# A nanobody against a Nocardia DUF4873 protein

The target, a DUF4873 domain-containing protein from Nocardia (possibly just one domain of it): MRRHGRPKPHHFDITVAADRHPDHDYTGPAVLDLPGAEYSVLATLTGHLDPIDGRYHWYGRLDPTETTTLPEPTRASAFLVLPGREPAAAHLTERDPWGNLRVTGIGTPPFALEA

The starting nanobody, numbered sequentially along its chain: QVQLVESGGGPVEAGGSLRLSCAASGRTSSIYSMAWFRQAPGKEREFLSVLKLVVNRTSIADSVKGRFTMSRDPAKITVYLQMNGLKPEDTAVYYCAARGWSRSGEPDDESVYADWGQGTQVTVSS

Modelled complex:
Amino acid sequence: MRRHGRPKPHHFDITVAADRHPDHDYTGPAVLDLPGAEYSVLATLTGHLDPIDGRYHWYGRLDPTETTTLPEPTRASAFLVLPGREPAAAHLTERDPWGNLRVTGIGTPPFALEA
Amino acid sequence: QVQLVESGGGPVEAGGSLRLSCAASGRTSSIYSMAWFRQAPGKEREFLSVLKLVVNRTSIADSVKGRFTMSRDPAKITVYLQMNGLKPEDTAVYYCAARGWSRSGEPDDESVYADWGQGTQVTVSS
């Protein structure tokens, strides 16, 4: 495992042979909702329809805002909520050395899909 | 900006019940959760309960679990605190508070709540 500032991908693409650029993405405010606390984050999200399972996979990065320290990833139920939109079930995969969290989900993403 | 108005406080006999209401107005779409706190004279403010409006979940402090219940009006941004089996030590000013999208922390941390009501007095006599 390598630290920031060395060759290392920050994003994990879902391994799909024909990687497709998403038709949309989201960069903006969000709340990471955990059973014990809520965190205001800047979310950078994208996704794709996975040809292997036929489901939409979404993923991205959650940056802390202000001086808030984001928690270590847990298996606890997590939701990612964007202003004005339905909560989306989320999985936290890792926290990088800079304090950002990686997040993934399958199914309806927390952001709007463009037509 | 959100404005919060508590109501329903007043005198009550020990063993009695009260239902407090907190009505939110203004930019209510900016509210992520609403909470109840109380402060007895000379004591620090105490967390009682929180309702996360967006994910529709509640939690309640152990000190009042089984006696107090938090709920919401499904039609508007109004939350309630149902208080049963009241004791003289429940005498306090009860505050409603609202958390928006810009602050992080645990629900019992006062600093996560940007908007506060004026409070409503509950006085429990023996």

The site centred on the target's strand from E38 to S40, which the binder's CDR3 ran alongside. Next to it, the target's acidic D33 and E38 faced CDR1 and CDR2, bordered by the hydrophobic V31, F79, V81 and P87. All structures and binding effects here were computed, not measured in a laboratory. Each mutant was made from, and compared with, the best design so far, the incumbent.

## Around the acidic patch

The first mutation was P107E, in CDR3, where the proline only grazed the target's G36 and A37. Predicted affinity was much higher, and this mutant became the incumbent. E107 made a backbone-to-backbone hydrogen bond with the target's G36 and lay against G36 and E38. Proline has no amide hydrogen to donate, so the gain probably came from the backbone, despite the new charge beside E38.

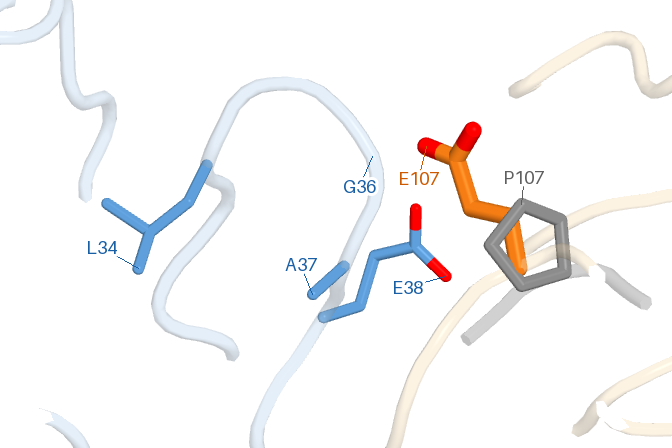
P107E beside target G36, A37 and E38, with the old side chain gray, the new one orange and target residues blue. Each close-up shows one of several predicted models, with close polar atoms joined by dashes; the discussion ignores those that don't recur across predictions.

Y32F, V54T, G105S and E106I came together. Y32 had touched the target's V31, E38 and V81 and hydrogen-bonded to D33; V54 met V81 and P87, G105 paired with E38's backbone, and E106 skimmed G36 and A37. Predicted affinity was far lower. No reliable complex emerged, leaving the cause open.

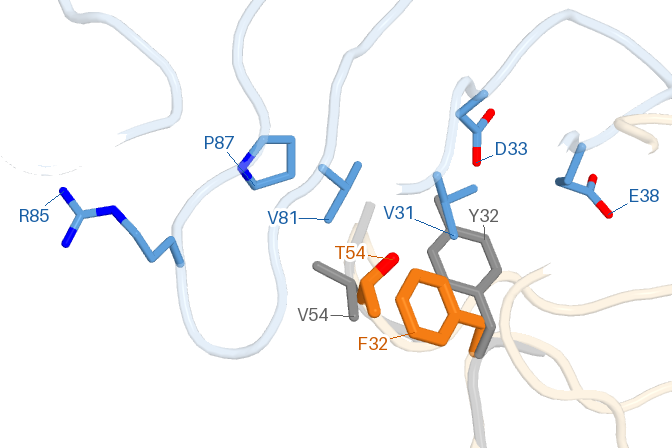
Y32F and V54T overlaid on the earlier pose, near target V31, D33, V81 and P87.

Y32F alone removed the hydroxyl that bonded to the target's D33. This mutant had lower predicted affinity. The ring still touched the target's V31, E38 and V81 but lost D33, suggesting that the hydrogen bond mattered in this arrangement.

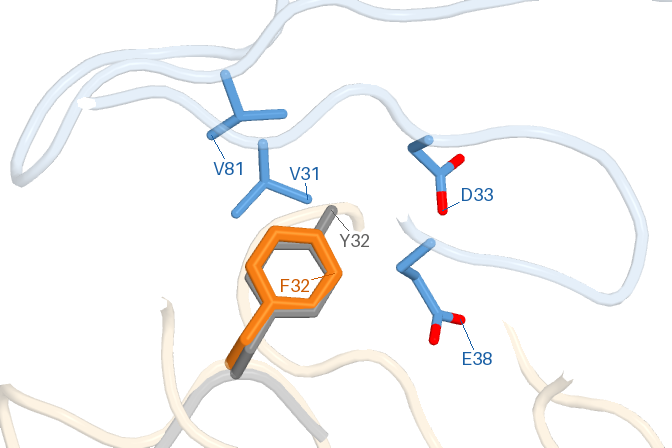
Y32F with target V31, D33, E38 and V81.

Next came S29G and K52Q. S29, in CDR1, had no lasting contact, while K52, in CDR2, formed salt bridges with the target's D33 and E38 and bonded to L34's backbone. Predicted affinity came out lower. Q52 made only a hydrogen bond to the target's E38. The lost salt bridges may have been the cost here, though the glycine could have contributed.

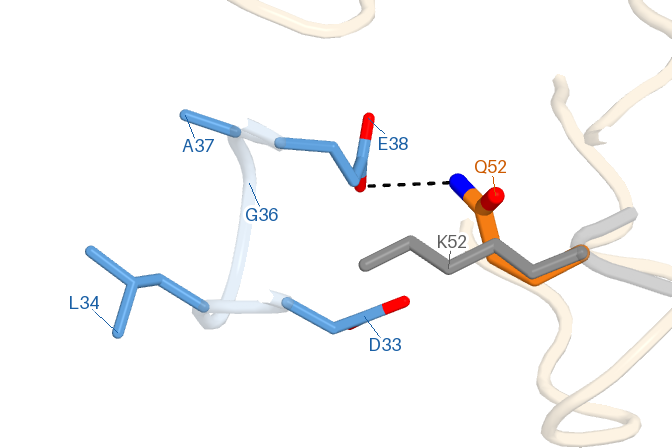
K52Q near target D33, L34 and E38.

K52Q was then paired with E107T, changing both the lysine between the target's acids and the glutamate against G36 and E38. Predicted affinity was about the same, and the incumbent stayed. The binder settled differently: Q52 bonded to the target's D33 and L34 backbone, while T107 kept the G36 backbone bond and added another through its side chain. The binder's S33 bonded to the target's E38 and R57 to L34's backbone, but Y32 lost both acids. Neutral hydrogen bonds, and the removal of a like charge near E38, apparently offset the lost salt bridges.

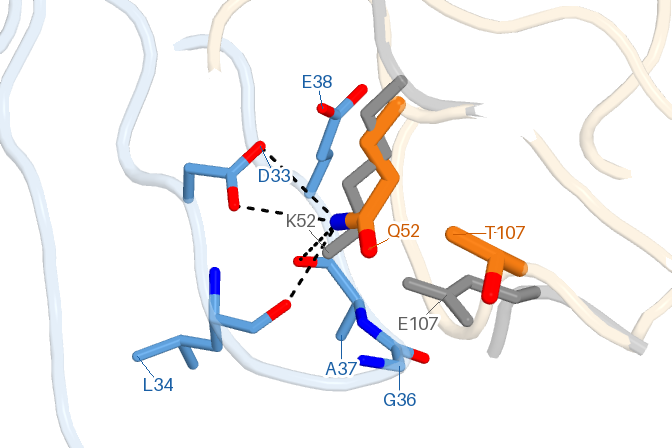
K52Q and E107T near target D33, L34, G36 and E38, with the old binder overlaid on the new pose.

## Along the E38 to S40 strand

One mutant combined V55Y, R57K, R99Y and S104N. V55 had rested on the target's D33 and P87, R57 brushed D33, P35 and F79, and R99 formed a salt bridge with E38. S104 lay against Y39 and T68 and bonded to S40's backbone and E66. Predicted affinity dropped far below the incumbent's, with no dependable placement. Losing the salt bridge or crowding the serine's site could each have contributed.

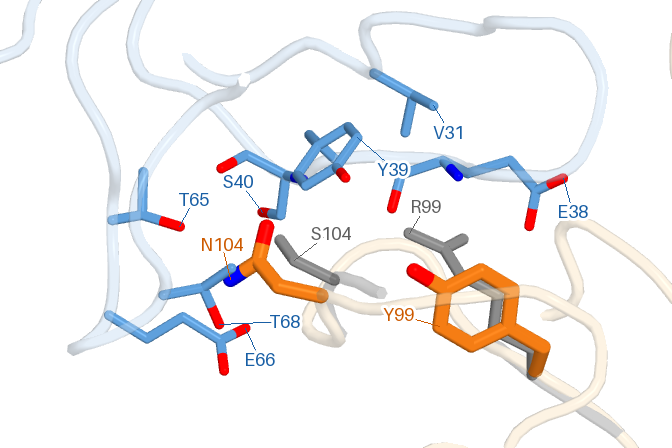
S104N and R99Y overlaid on the earlier pose, near target E38, Y39, S40 and T68.

R99I, W101F, S104N and G105L altered the CDR3 residues holding the target's E38 to S40, including the tryptophan that covered V31, V81, L82 and P83. The result was a much lower predicted affinity. The complex could not be modelled with confidence, perhaps because so many strand contacts were disturbed at once.

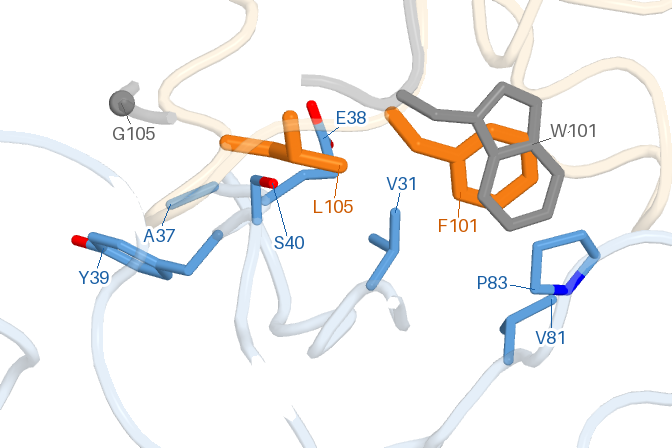
W101F and G105L overlaid on the earlier pose, near target V31, E38, S40 and V81.

Y32N and R103Y replaced the ring over the target's V31, D33 and V81 and an arginine in marginal contact with E38, S40 and E66. Predicted affinity was far lower. N32 scarcely reached the target's E38, Y103 stayed peripheral, and E107 stopped resting on E38. Loss of the aromatic ring seems the likelier cause, but was not isolated.

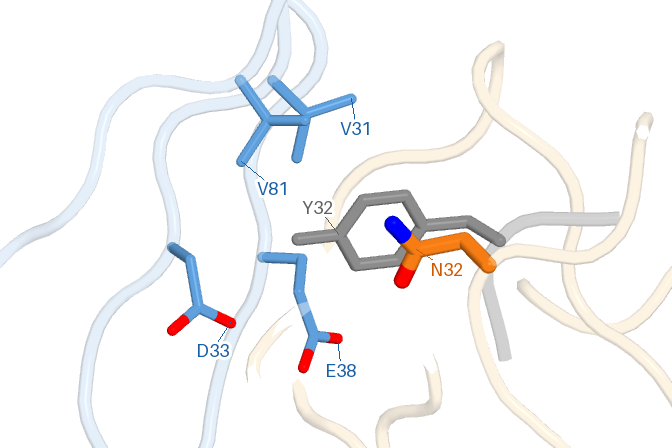
Y32N with target V31, D33, E38 and V81.

S102E and G105S changed a serine that brushed the target's S40 and E66 and the glycine paired with E38. Here predicted affinity was much lower. S105 kept the backbone bond and R57 gained the target's P35 and S77, but Y32 lost V81, V54 lost P87, and W101 lost its backbone bond to S40. E102 hardly touched the target, and its charge may have been unwelcome on this acidic surface.

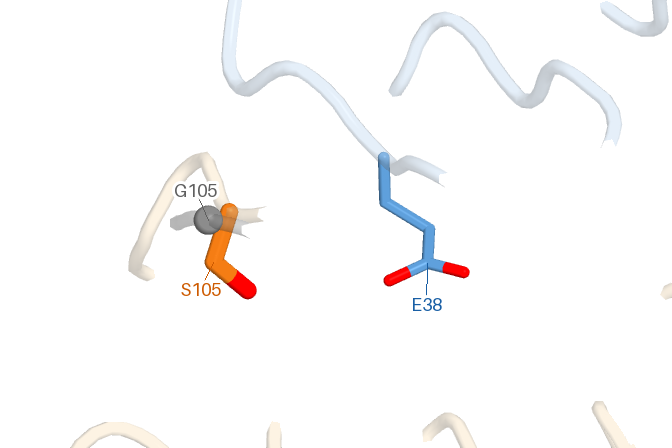
G105S beside target E38, with the old binder overlaid on the new pose.

R57N, R99N, S104K and E106N followed. R57 and E106 had been peripheral, whereas R99 held the target's E38 and S104 fitted against Y39, S40 and T68. Predicted affinity fell steeply, and no convincing binding mode was found. As in the earlier mutants that changed both R99 and S104, their effects could not be separated.

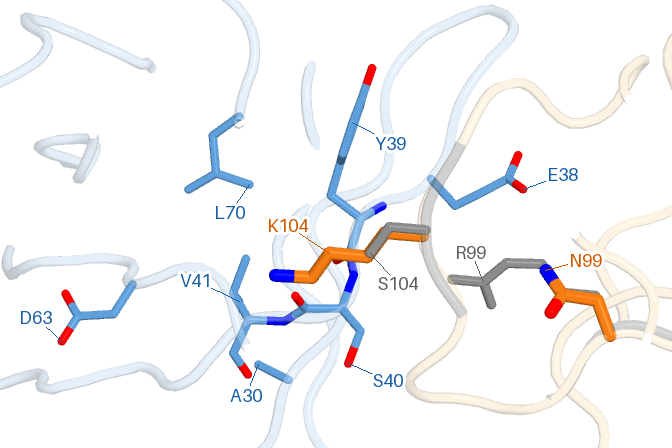
S104K and R99N overlaid on the earlier pose, near target E38, Y39 and S40.

G105S by itself added a side chain where the binder's backbone paired with the target's E38. Predicted affinity was lower. That bond survived, but the gains and losses seen with S102E and G105S recurred, including W101's lost bond to the target's S40. Even a small side chain seemed to unsettle the loop, and the comparison suggests that S102E had added a penalty of its own.

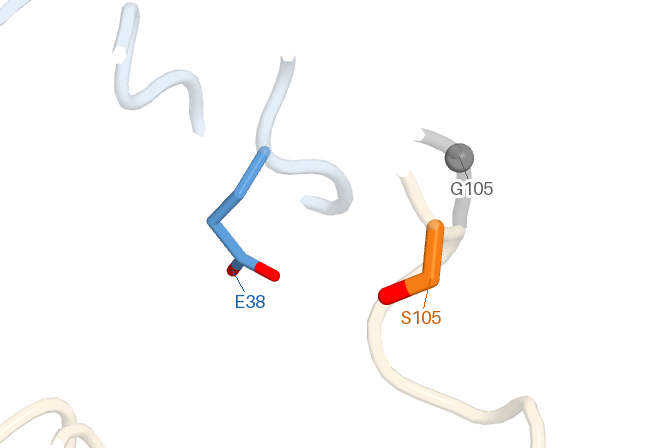
G105S beside target E38.

## Between D33 and the G36 turn

Y32W, K52H, G105L and E107Y put bulky side chains at positions that had engaged the target's D33, G36 and E38. This combination gave far lower predicted affinity. No trustworthy structure resulted; crowding is a plausible reason, but cannot be assigned to one mutation.

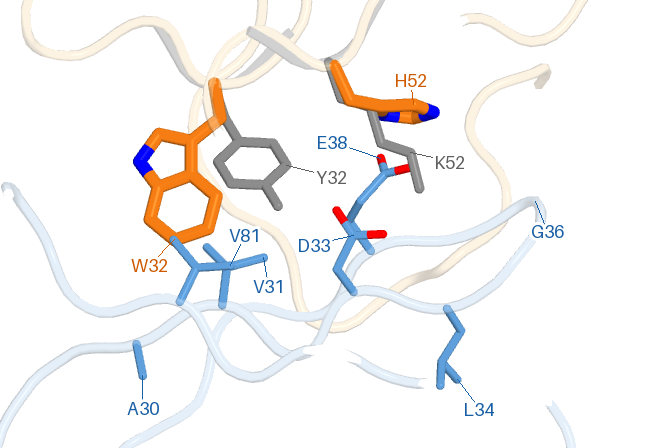
Y32W and K52H overlaid on the earlier pose, near target V31, D33 and E38.

Another mutant carried Y32F, K52Q, V54Q and E107T. Y32 and K52 had shared the target's D33 and E38, V54 touched V81 and P87, and E107 lay on G36 and E38. Predicted affinity was higher, and all four mutations passed into the new incumbent. Q52 bonded to the target's D33 and the backbones of L34 and G36, T107 held G36, F32 touched V31, and Q54 touched V81. The binder's S33 again bonded to E38 and R57 engaged L34 and P35, while W101 left V31, V81 and L82.

Since K52Q with E107T had been neutral, Y32F, V54Q or both apparently tipped the balance. That pair had already separated Y32 from the target's D33, which may explain why the hydroxyl was now dispensable.

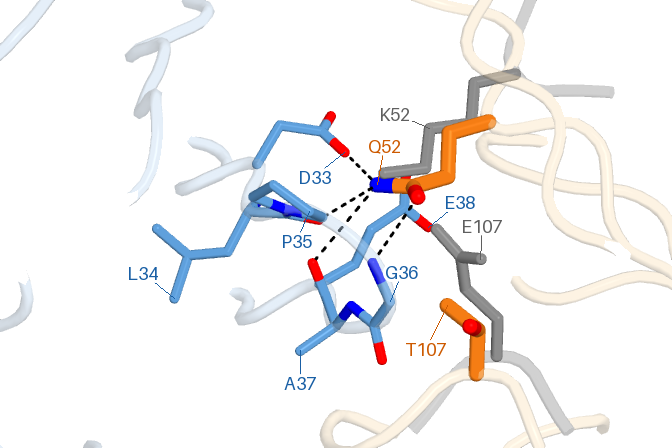
K52Q and E107T near target D33, L34, G36 and E38.

## The rim and the neighbouring loops

R57M and E106H changed an arginine that bonded to the target's L34 backbone and touched P35, and a glutamate skimming G36 and A37. Predicted affinity rose, making this the incumbent. M57 lay against the target's P35 and F79, while H106 remained marginal. Q52 stopped resting on E38, but the target's N-terminal loop joined in, with the binder's S29 pairing with D13's backbone and F32 and Q54 meeting F12. Methionine suits that hydrophobic rim, and E106H removed an acid facing an acidic target; either could have helped.

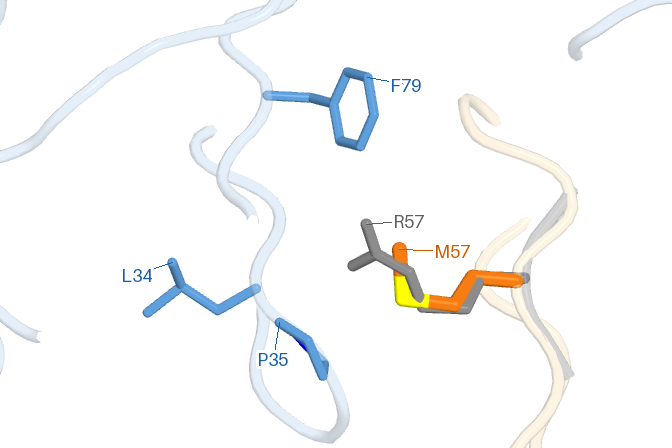
R57M near target L34, P35 and F79, with the old binder overlaid on the new pose.

M57F put a ring where the methionine touched the target's P35 and F79. Predicted affinity was much lower. F57 found no stable contact and the binder moved: F32 traded the target's F12 for E38 and V81, Q52 traded L34 for E38, and S29 lost D13. The rigid ring probably could not fit where a flexible chain had.

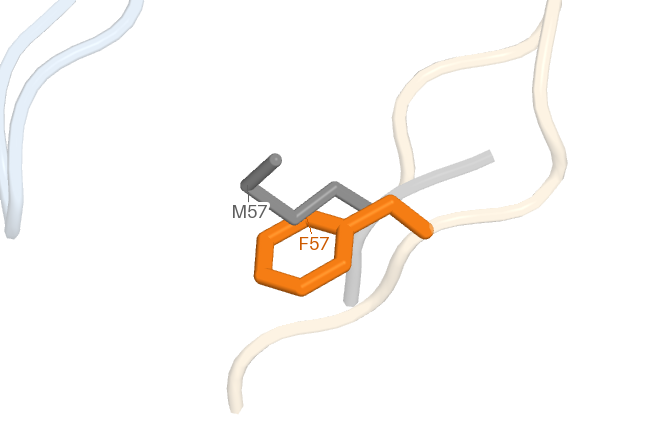
M57F with the old binder overlaid on the new pose, and no target residue close enough to draw.

S29H, F32Y, S104L and G105A were tried together. S29 had paired with the target's D13, F32 touched F12, I14 and V31, and S104 and G105 held the E38 to S40 strand. The mutant's predicted affinity was far lower, and its placement was uncertain. Replacing G105 may have contributed, as it had alone.

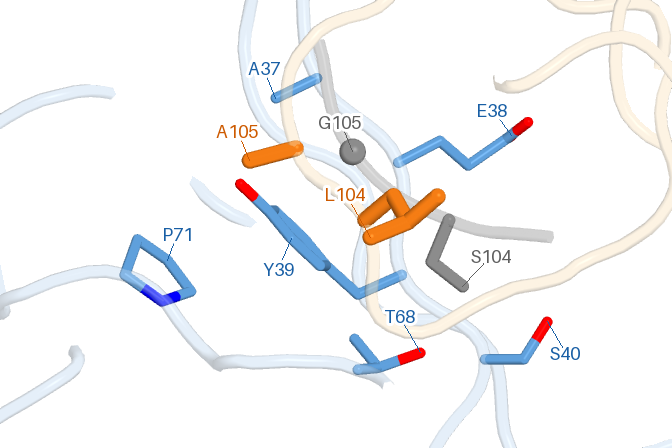
S104L and G105A overlaid on the earlier pose, near target E38, Y39, S40 and T68.

Q52K, V55I, W101L and G105F came next. Q52 had bonded to the target's D33 and nearby backbone, V55 touched D33, F79 and P87, W101 now lay against I14, P29, S40 and T65, and G105 paired with E38. Predicted affinity was again much lower. Without a credible complex, the losses could not be traced to individual mutations.

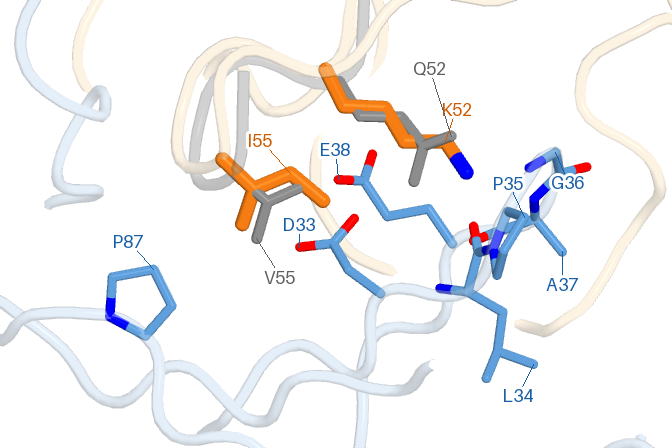
Q52K and V55I overlaid on the earlier pose, near target D33, L34, G36 and P87.

T28L and Q54F replaced a CDR1 threonine that grazed the target's H10 and the glutamine against F12 and V81. Predicted affinity ended far lower. L28 made no persistent contact, and F54 lay on the target's V81 and P87 as the binder repositioned. Despite some new packing, S29 lost D13, F32 lost F12 and Q52 lost A37. As with M57F, the decline may reflect a loosened hold on the target's N-terminal loop.

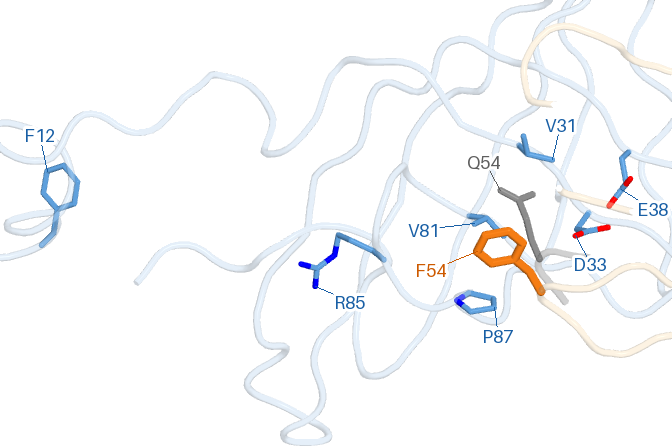
Q54F near target F12, V81 and P87.

## The whole interface

The best design carried Y32F, K52Q, V54Q, R57M, E106H and P107T. Its interface was confidently modelled, and its predicted affinity was much higher than that of the start.

Its sequence: QVQLVESGGGPVEAGGSLRLSCAASGRTSSIFSMAWFRQAPGKEREFLSVLQLQVNMTSIADSVKGRFTMSRDPAKITVYLQMNGLKPEDTAVYYCAARGWSRSGHTDDESVYADWGQGTQVTVSS

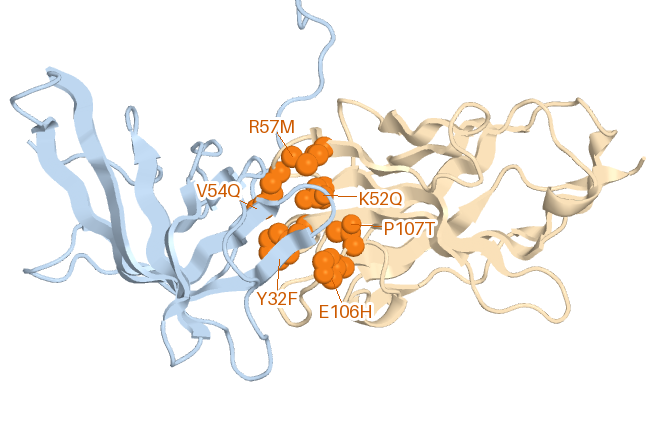
The final complex, with the target pale blue, the binder pale orange and side chains that differ from the start as orange spheres.

The predictions favor a CDR3 whose backbone pairs with the target from G36 to S40. That means glycine at binder position 105 and a backbone donor at 107, where threonine adds a hydrogen bond. R99, W101 and S104 supply a salt bridge, a broad ring and a small polar side chain, and are best kept, although none was changed alone.

At the target's acidic patch, the predictions favor Q52 and S33 as neutral hydrogen-bonding partners, provided T107 and F32 or Q54 accompany them. Binder position 32 suits an aromatic ring against the target's V31 and F12, with Q54 beside it, while V55 and a flexible M57 cover the rim around F79. They disfavor proline at 107, a side chain at 105, phenylalanine at 57 and, less certainly, an acid at 102, a ring at 54 or anything that pulls CDR1 away from the target's F12 and D13.